Student: Which surface does the binder cover? The target is the small subunit of exodeoxyribonuclease 7 from Actinomycetes.

Target: MSEPELSYEQAREQLVEVVTRLESGGVPLAESMTLWERGEQLAKICQSWLDGATAKIEAARATDGMGDGEA

Starting binder: SSDAKKRIKEIQEEMTEMKEEMKKNKNDDQSEEVKELNKKMDETIDETSKKVFDIEGDDDDDDDDEIEELLLILVLILKLRFIFFRIILSA

In silico complex, binder last:
């Protein structure tokens, strides 16, 4: 059975919300633990995207090492 | 690319502040488990810093939007873990 569908963009938006709430401070410990666990689930989805994007940048860097300074 | 470079600078400053906070919190009275957490968090920051430095060294302007998104995700994950680390040390 497939897990619930979260797109990368949905996971990113929710991760932003989790981190922002945790950063604001004043979150009780029990809520902080719940938010953190949710954040780690979201981070796994975002990590998969990050791995793909990193590989793409590394490939582009190896191909395009001429240093063209104009876009 | 100017936005990406500005983001990179902000991230590097934030990681430096994280390392300084960790150094201030280290002491010999901490349990071995807390000392292990400190080491793992320090490694996480170093690993993230290397990735950010590699991205900064890539002066390819074609992928600015993708670079900014990549940096956002790196920072979100790092912040999540550092916030949890801070919570555990305070508890």
């Amino acid at each position: 059975m497939s897990e619930p569908e979260l797109s990368y963009e949905q996971a990113r938006e929710q991760l932003v919300e989790v981190v922002t709430r945790l950063e604001s401070g004043g979150v009780p410990l029990a809520e902080s633990m719940t938010l953190w666990e949710r954040g780690e689930q979201l981070a796994k989805i975002c990590q998969s995207w990050l791995d793909g994007a990193t590989a793409k940048i590394e490939a582009a860097r190896a191909t395009d090492g001429m240093g063209d300074g104009e876009a | 690319s100017s936005d990406a470079k500005k983001r990179i600078k902000e991230i590097q400053e934030e990681m430096t502040e994280m390392k300084e906070e960790m150094k201030k919190n280290k002491n010999d009275d901490q349990s071995e488990e807390v000392k292990e957490l400190n080491k793992k968090m320090d490694e996480t920051i170093d690993e993230t810093s290397k990735k950010v430095f590699d991205i900064e060294g890539d002066d390819d302007d074609d992928d600015d939007d993708e670079i900014e998104e990549l940096l956002l995700i790196l920072v979100l994950i790092l912040k999540l873990r550092f916030i949890f680390f801070r919570i555990i040390l305070s508890a």

Tutor: It covers a largely nonpolar strip along the target's helices, including L15, V19, W36 and L50, bordered by charged residues such as R12, E23 and E40. The binder lays its third helix along this strip. All structures and binding effects here are inferred by computation, not observed.

Student: What happens in the first trial, with L80->K and I83->R?

Tutor: The pair is predicted to impair binding severely. Binder L80 originally nestles among target V19, W36, G39 and E40, while I83 meets target L22 and E23. The variant has no reliable placement. Burying charges probably costs more than the nearby glutamates can repay.

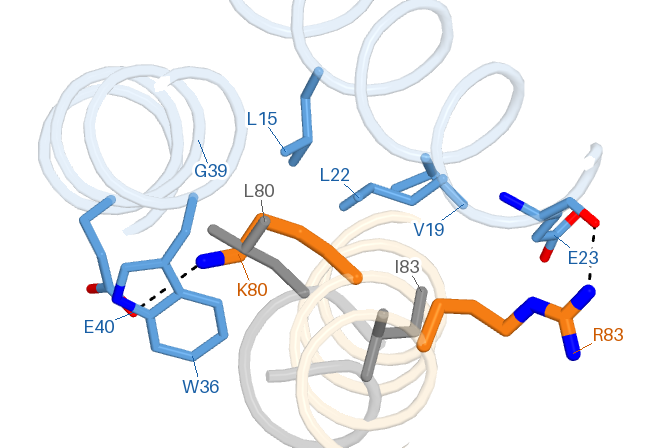
L80->K and I83->R near target V19, L22, E23 and W36, with old side chains gray, new ones orange and target residues blue. Throughout, dashed lines are the polar contacts of just the one model drawn; some don't hold up in repeat predictions, and the text doesn't count them.

Student: What about L70->R, L74->R and L76->I?

Tutor: They score far below the starting design, and the complex becomes uncertain. Binder L70 and L74 normally cover target L50, and L76 sits against target L15, V16 and V19. Arginines seem ill suited to covering a leucine, though the isoleucine's altered shape may also contribute.

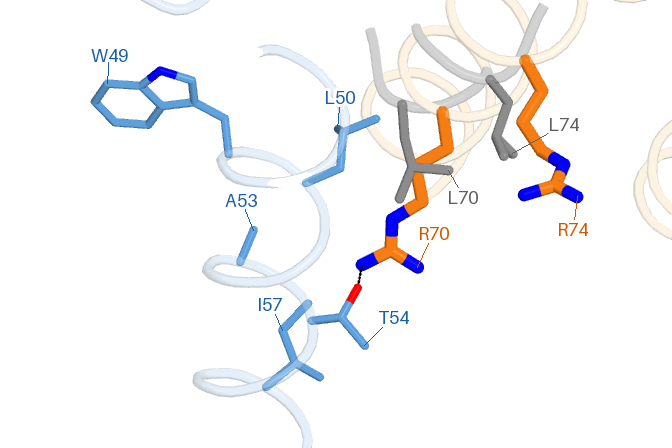
L70->R and L74->R beside target W49, L50 and A53.

Student: How does D63->F fare?

Tutor: Computed binding goes up, making this the best design so far. The aspartate has no lasting contact, whereas the phenylalanine lies against target K56, I57 and A60. Its ring plausibly extends the nonpolar interface. At the far end, binder A91 also picks up target L29.

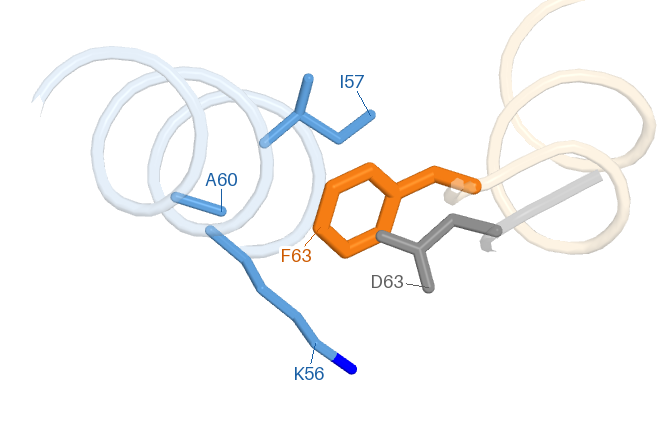
D63->F beside target K56, I57 and A60.

Student: Next come D58->S, L76->V and L80->V.

Tutor: This variant is greatly inferior by the score, with no dependable binding position. Binder D58 gives up the charge that pairs with target R61. The valines remain nonpolar, but may be too short to reach target L15 and V19 from position 76, or W36 and G39 from position 80.

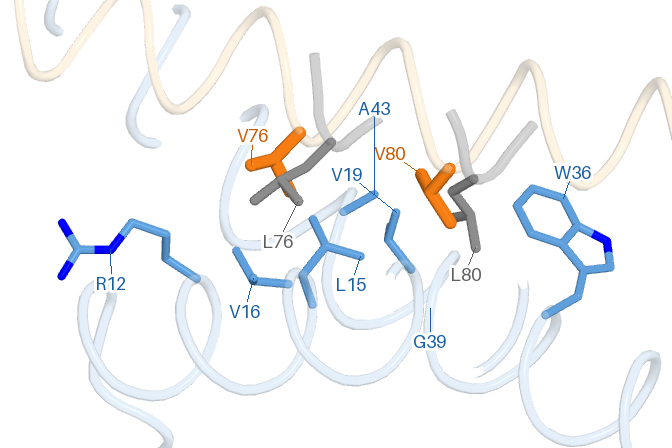
L80->V and L76->V near target L15, V19, W36 and G39.

Student: And E69->W, K79->I and F84->Y?

Tutor: Computed binding drops steeply, and the arrangement is unresolved. Binder E69 normally hydrogen-bonds to target Y8 and forms a salt bridge with R12, while binder K79 pairs with target E23. The replacements cannot make those salt bridges. Tyrosine also adds a hydroxyl near target M33 and W36, so the cause remains open.

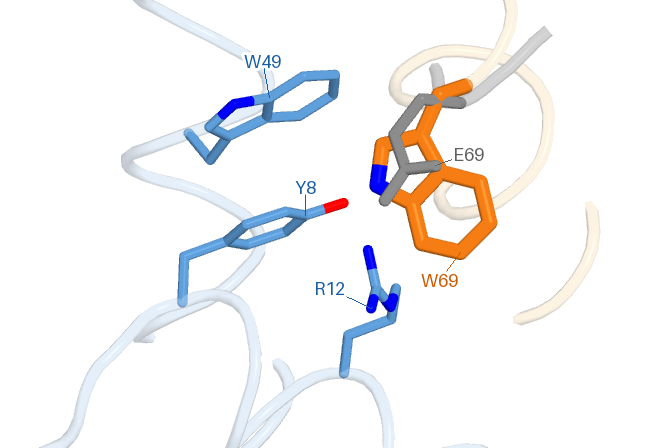
E69->W near target Y8, R12 and W49, with the variant laid onto the earlier design's pose.

Student: What do I55->L and R81->Y do?

Tutor: Together they score well below the best design so far. Binder position 55 loses its backbone hydrogen bond to target R61, and the leucine only grazes that region. Position 81 trades a salt bridge with target E40 for contact with W36. Binder E66 also loses its pairing with target K56. Neither substitution can be blamed alone.

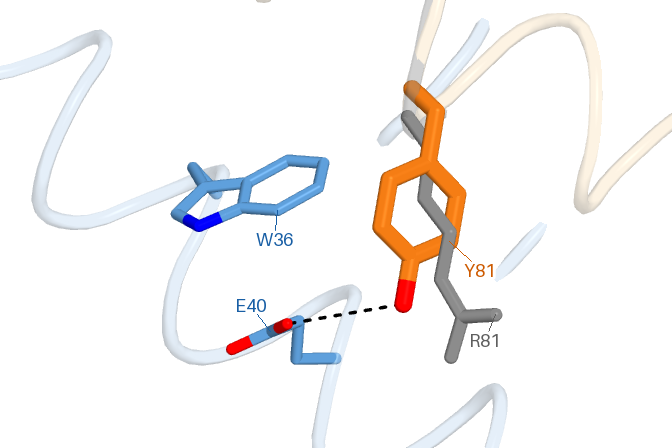
R81->Y beside target W36 and E40.

Student: How about I73->V with L76->K?

Tutor: A large loss of binding is predicted, and no trustworthy complex emerges. Valine shortens the binder side chain that sits among target Y8, R12, C46 and L50. Lysine brings a charge to target L15, V16 and V19, which offer nothing to neutralize it. Either could destabilize the interface.

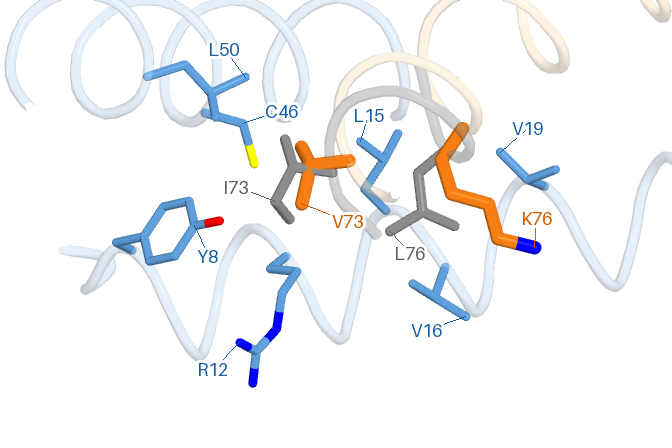
I73->V and L76->K near target Y8, L15, V16, V19 and C46.

Student: What does F84->S do by itself?

Tutor: It is inferior by the score. The binder's phenylalanine spans target M33 and W36, while serine retains only W36. Binder L37 gains contact with that tryptophan, and L70 loses target W49. A small polar residue probably covers this greasy patch too poorly.

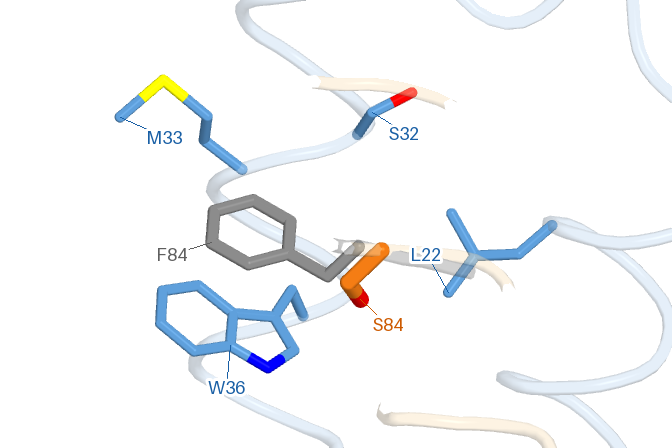
F84->S beside target M33 and W36.

Student: Then what of L72->V, L74->E and A91->V?

Tutor: Computed binding falls sharply. Binder position 72 lets go of target R12, and position 91 lets go of L29. The glutamate at 74 still meets target L50, placing a charge against hydrocarbon. Binder F63 also loses target I57 and A60, suggesting that the disturbance spreads along the helix.

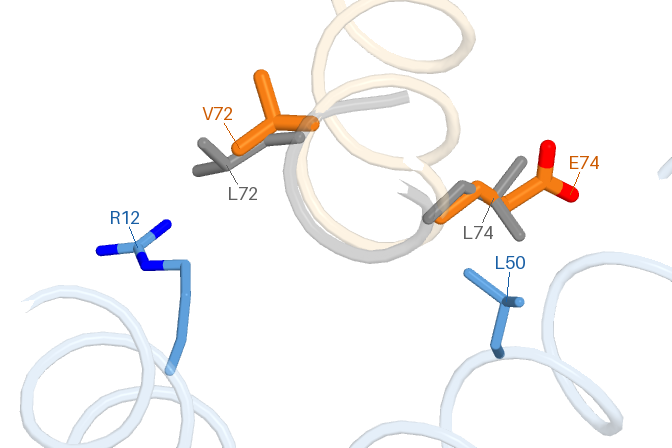
L74->E and L72->V beside target L50 and R12.

Student: What is the outcome of R81->M?

Tutor: It scores below the best design so far. Methionine reaches target W36 but gives up the salt bridge to E40, and binder L74 loses target L50. For this side chain, the new contact apparently does not make up for the losses.

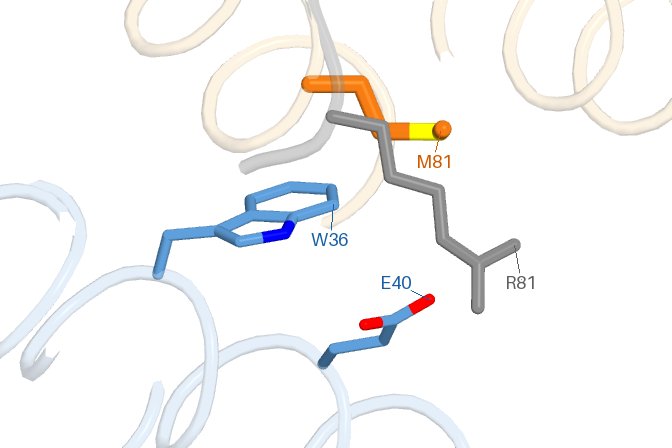
R81->M beside target W36 and E40.

Student: And E66->I, K79->R and R81->Y together?

Tutor: They are predicted to improve binding, and all three carry forward. Binder position 66 exchanges a salt bridge with target K56 for nonpolar contact with A53 and I57. R79 preserves the contact with target V19 and the pairing with E23. Y81 leaves target E40 for W36.

That tyrosine also appears in the variant with I55->L, so its effect may depend on its companions. The E40 salt bridge is evidently dispensable here, but no single substitution can claim the gain.

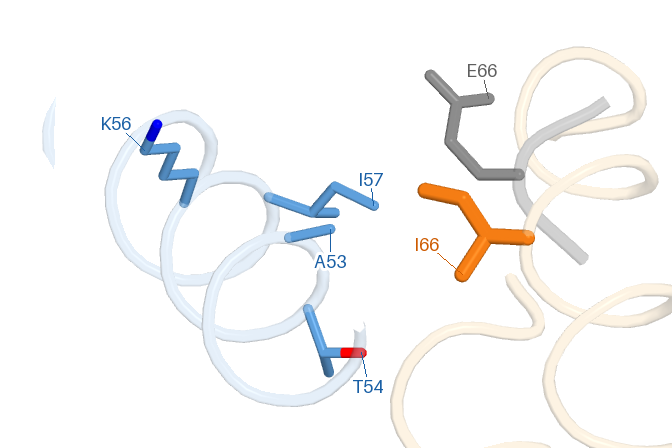
E66->I near target A53, K56 and I57.

Student: Where do L80->M, F84->L and I88->H lead?

Tutor: Computed binding goes down. Binder M80 stays against target W36, G39 and E40 but lacks the backbone hydrogen bond to W36. L84 still meets that tryptophan, while H88 loses I88's contacts with target M33 and W36. Poorer coverage of this patch is a possible explanation.

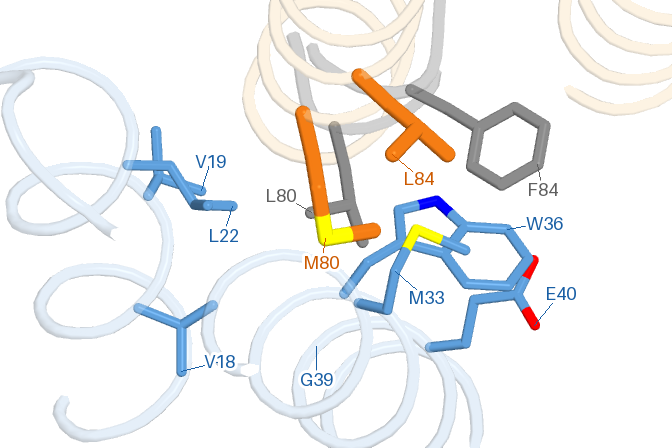
L80->M and F84->L near target M33, W36, G39 and E40.

Student: What about Q30->N, T44->A and D58->K?

Tutor: This set is superior by the score and becomes the best design so far. Binder D58 has no persistent contact by this stage, whereas K58 forms a salt bridge with target E58. Binder N30 and A44 make no regular contact, and I87 gains target S32. The new charge pair is a plausible contributor, although it is not tested alone.

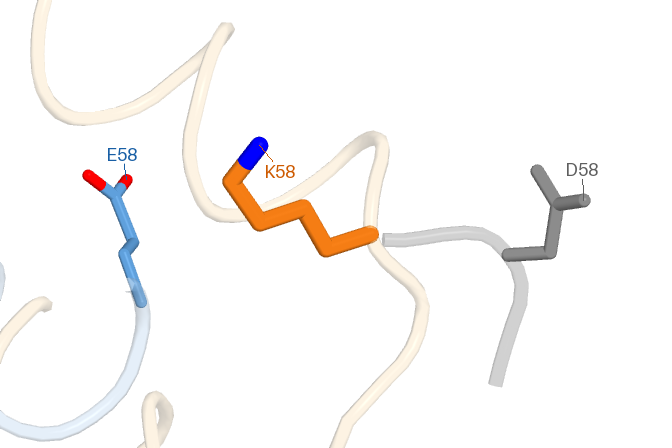
D58->K beside target E58, with the old binder laid onto the new pose.

Student: How do L72->I, Y81->P and A91->Y turn out?

Tutor: They are predicted to impair binding greatly. Binder I72 keeps target R12, but P81 only brushes W36, and Y91 makes glancing contact around L29. Binder R79 and I83 both lose target V19. Proline lacks the backbone hydrogen that a helix needs, so it may distort this stretch.

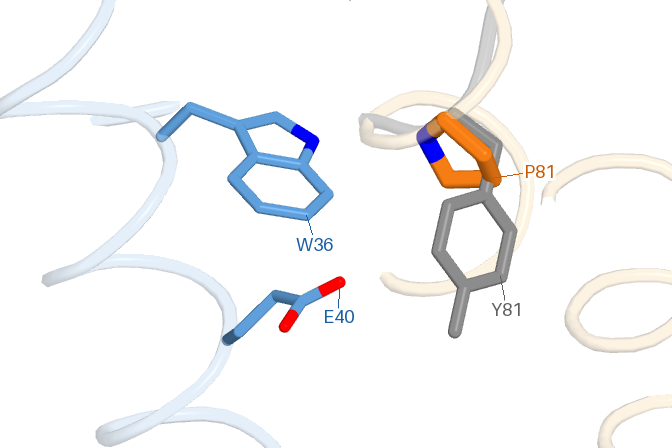
Y81->P near target W36 and E40.

Student: What happens with I66->M?

Tutor: The score is essentially unchanged, so isoleucine stays. Methionine keeps target A53 and adds L50, which binder I73 also regains. The position seems to accept either nonpolar side chain, and the extra contact brings no clear benefit.

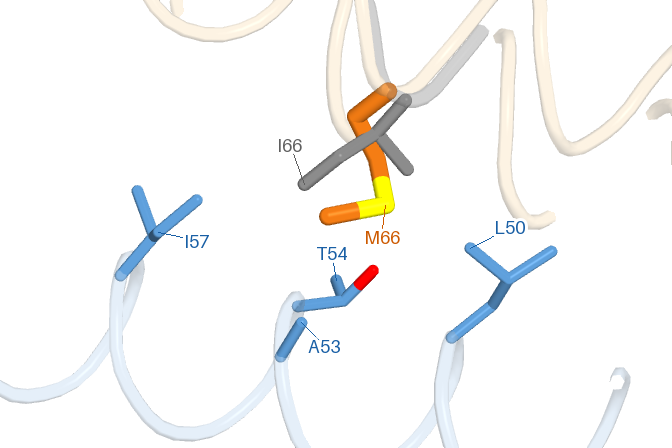
I66->M near target L50, A53 and I57.

Student: And K40->N with D62->A?

Tutor: The pair scores above the best design so far and is kept. Binder position 40 loses a marginal contact with target E40. Position 62 gives up a salt bridge with target R61, and the alanine just skims I57 and R61. The contacts do not explain the gain. Alanine may steady the helix in an acidic stretch of the binder, but that is conjecture.

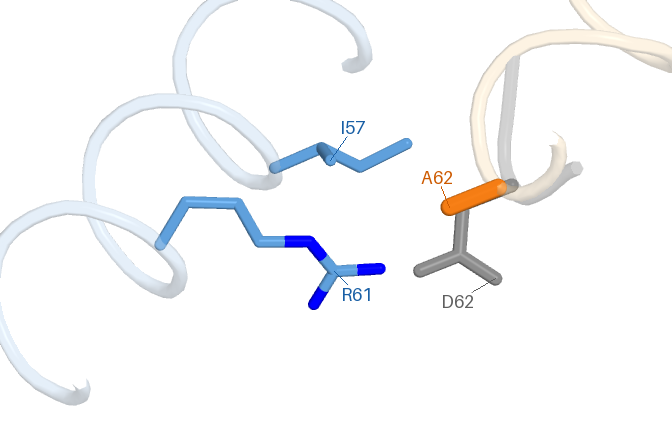
D62->A near target I57 and R61.

Student: What follows from N38->L, E56->L and F82->R?

Tutor: The variant is inferior by the score. None of these binder positions holds a contact with the target before or after, so any effect is presumably indirect. Binder I73 loses target Y8, I77 loses Q47, and L80 loses its backbone hydrogen bond to W36, despite some new contacts elsewhere.

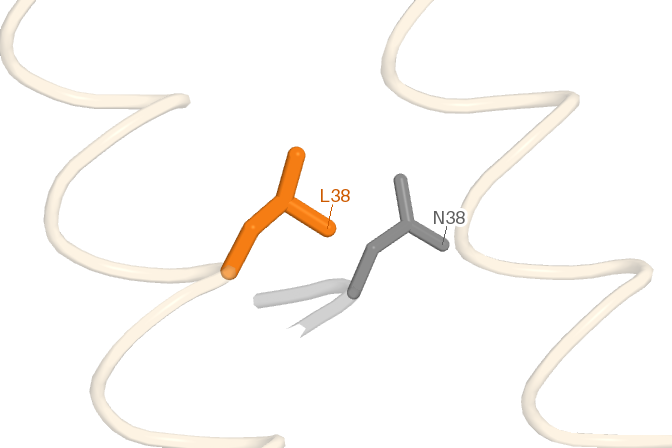
N38->L, with no target residue close enough to be drawn.

Student: What does F84->L do on its own?

Tutor: Computed binding stays about level, and phenylalanine is retained. Leucine reaches both target M33 and W36, although binder I73 loses target Y8. Taken with the serine result, this suggests that position 84 needs nonpolar bulk but not necessarily a ring.

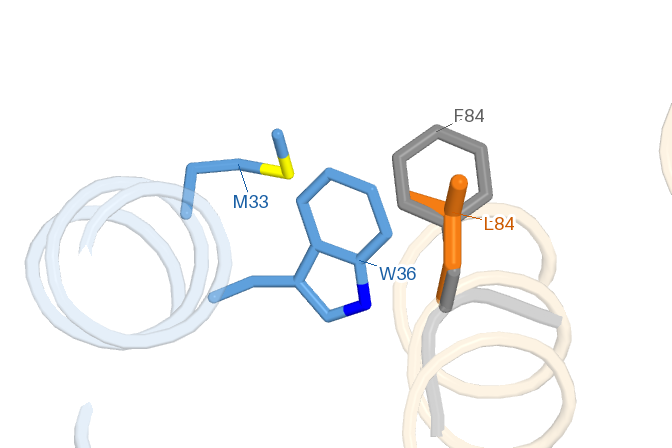
F84->L beside target M33 and W36.

Student: Which design is the best overall?

Tutor: The one carrying D63->F, E66->I, K79->R, R81->Y, Q30->N, T44->A, D58->K, K40->N and D62->A. It scores far above the starting design, and its interface is predicted with confidence.

Final binder: SSDAKKRIKEIQEEMTEMKEEMKKNKNDDNSEEVKELNKNMDEAIDETSKKVFDIEGKDDDAFDDIIEELLLILVLILRLYFIFFRIILSA

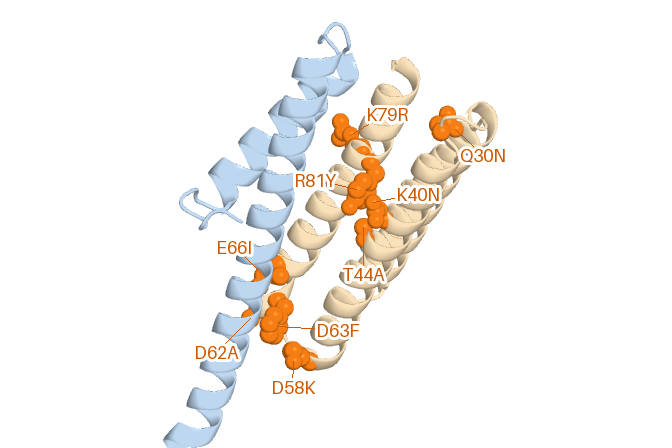
The whole final complex, with the target pale blue, the binder pale orange and side chains that differ from the start as orange spheres.

Student: So what does this target want from a binder?

Tutor: The predictions favor a helix with a long nonpolar face. Binder L70 covers target L50, I73 meets Y8 and C46, L76 meets L15, V16 and V19, and L80 and I83 sit between V19 and W36. A sizable nonpolar residue at binder position 84, phenylalanine or leucine, suits target M33 and W36. At the other end, binder F63 extends coverage to target I57, the clearest gain from a single substitution, and isoleucine or methionine at 66 suits target A53.

Along the rim, the favored design matches charges: binder E69 with target R12, R79 with target E23, and K58 with target E58. Salt bridges are not all worth keeping, since improved variants give up those from binder positions 62, 66 and 81.

The predictions disfavor serine at 84 and methionine at 81. They also argue against charges on the nonpolar face, shorter side chains at 73, 76 and 80, and proline within the binding helix, though those warnings rest on substitutions made in combination.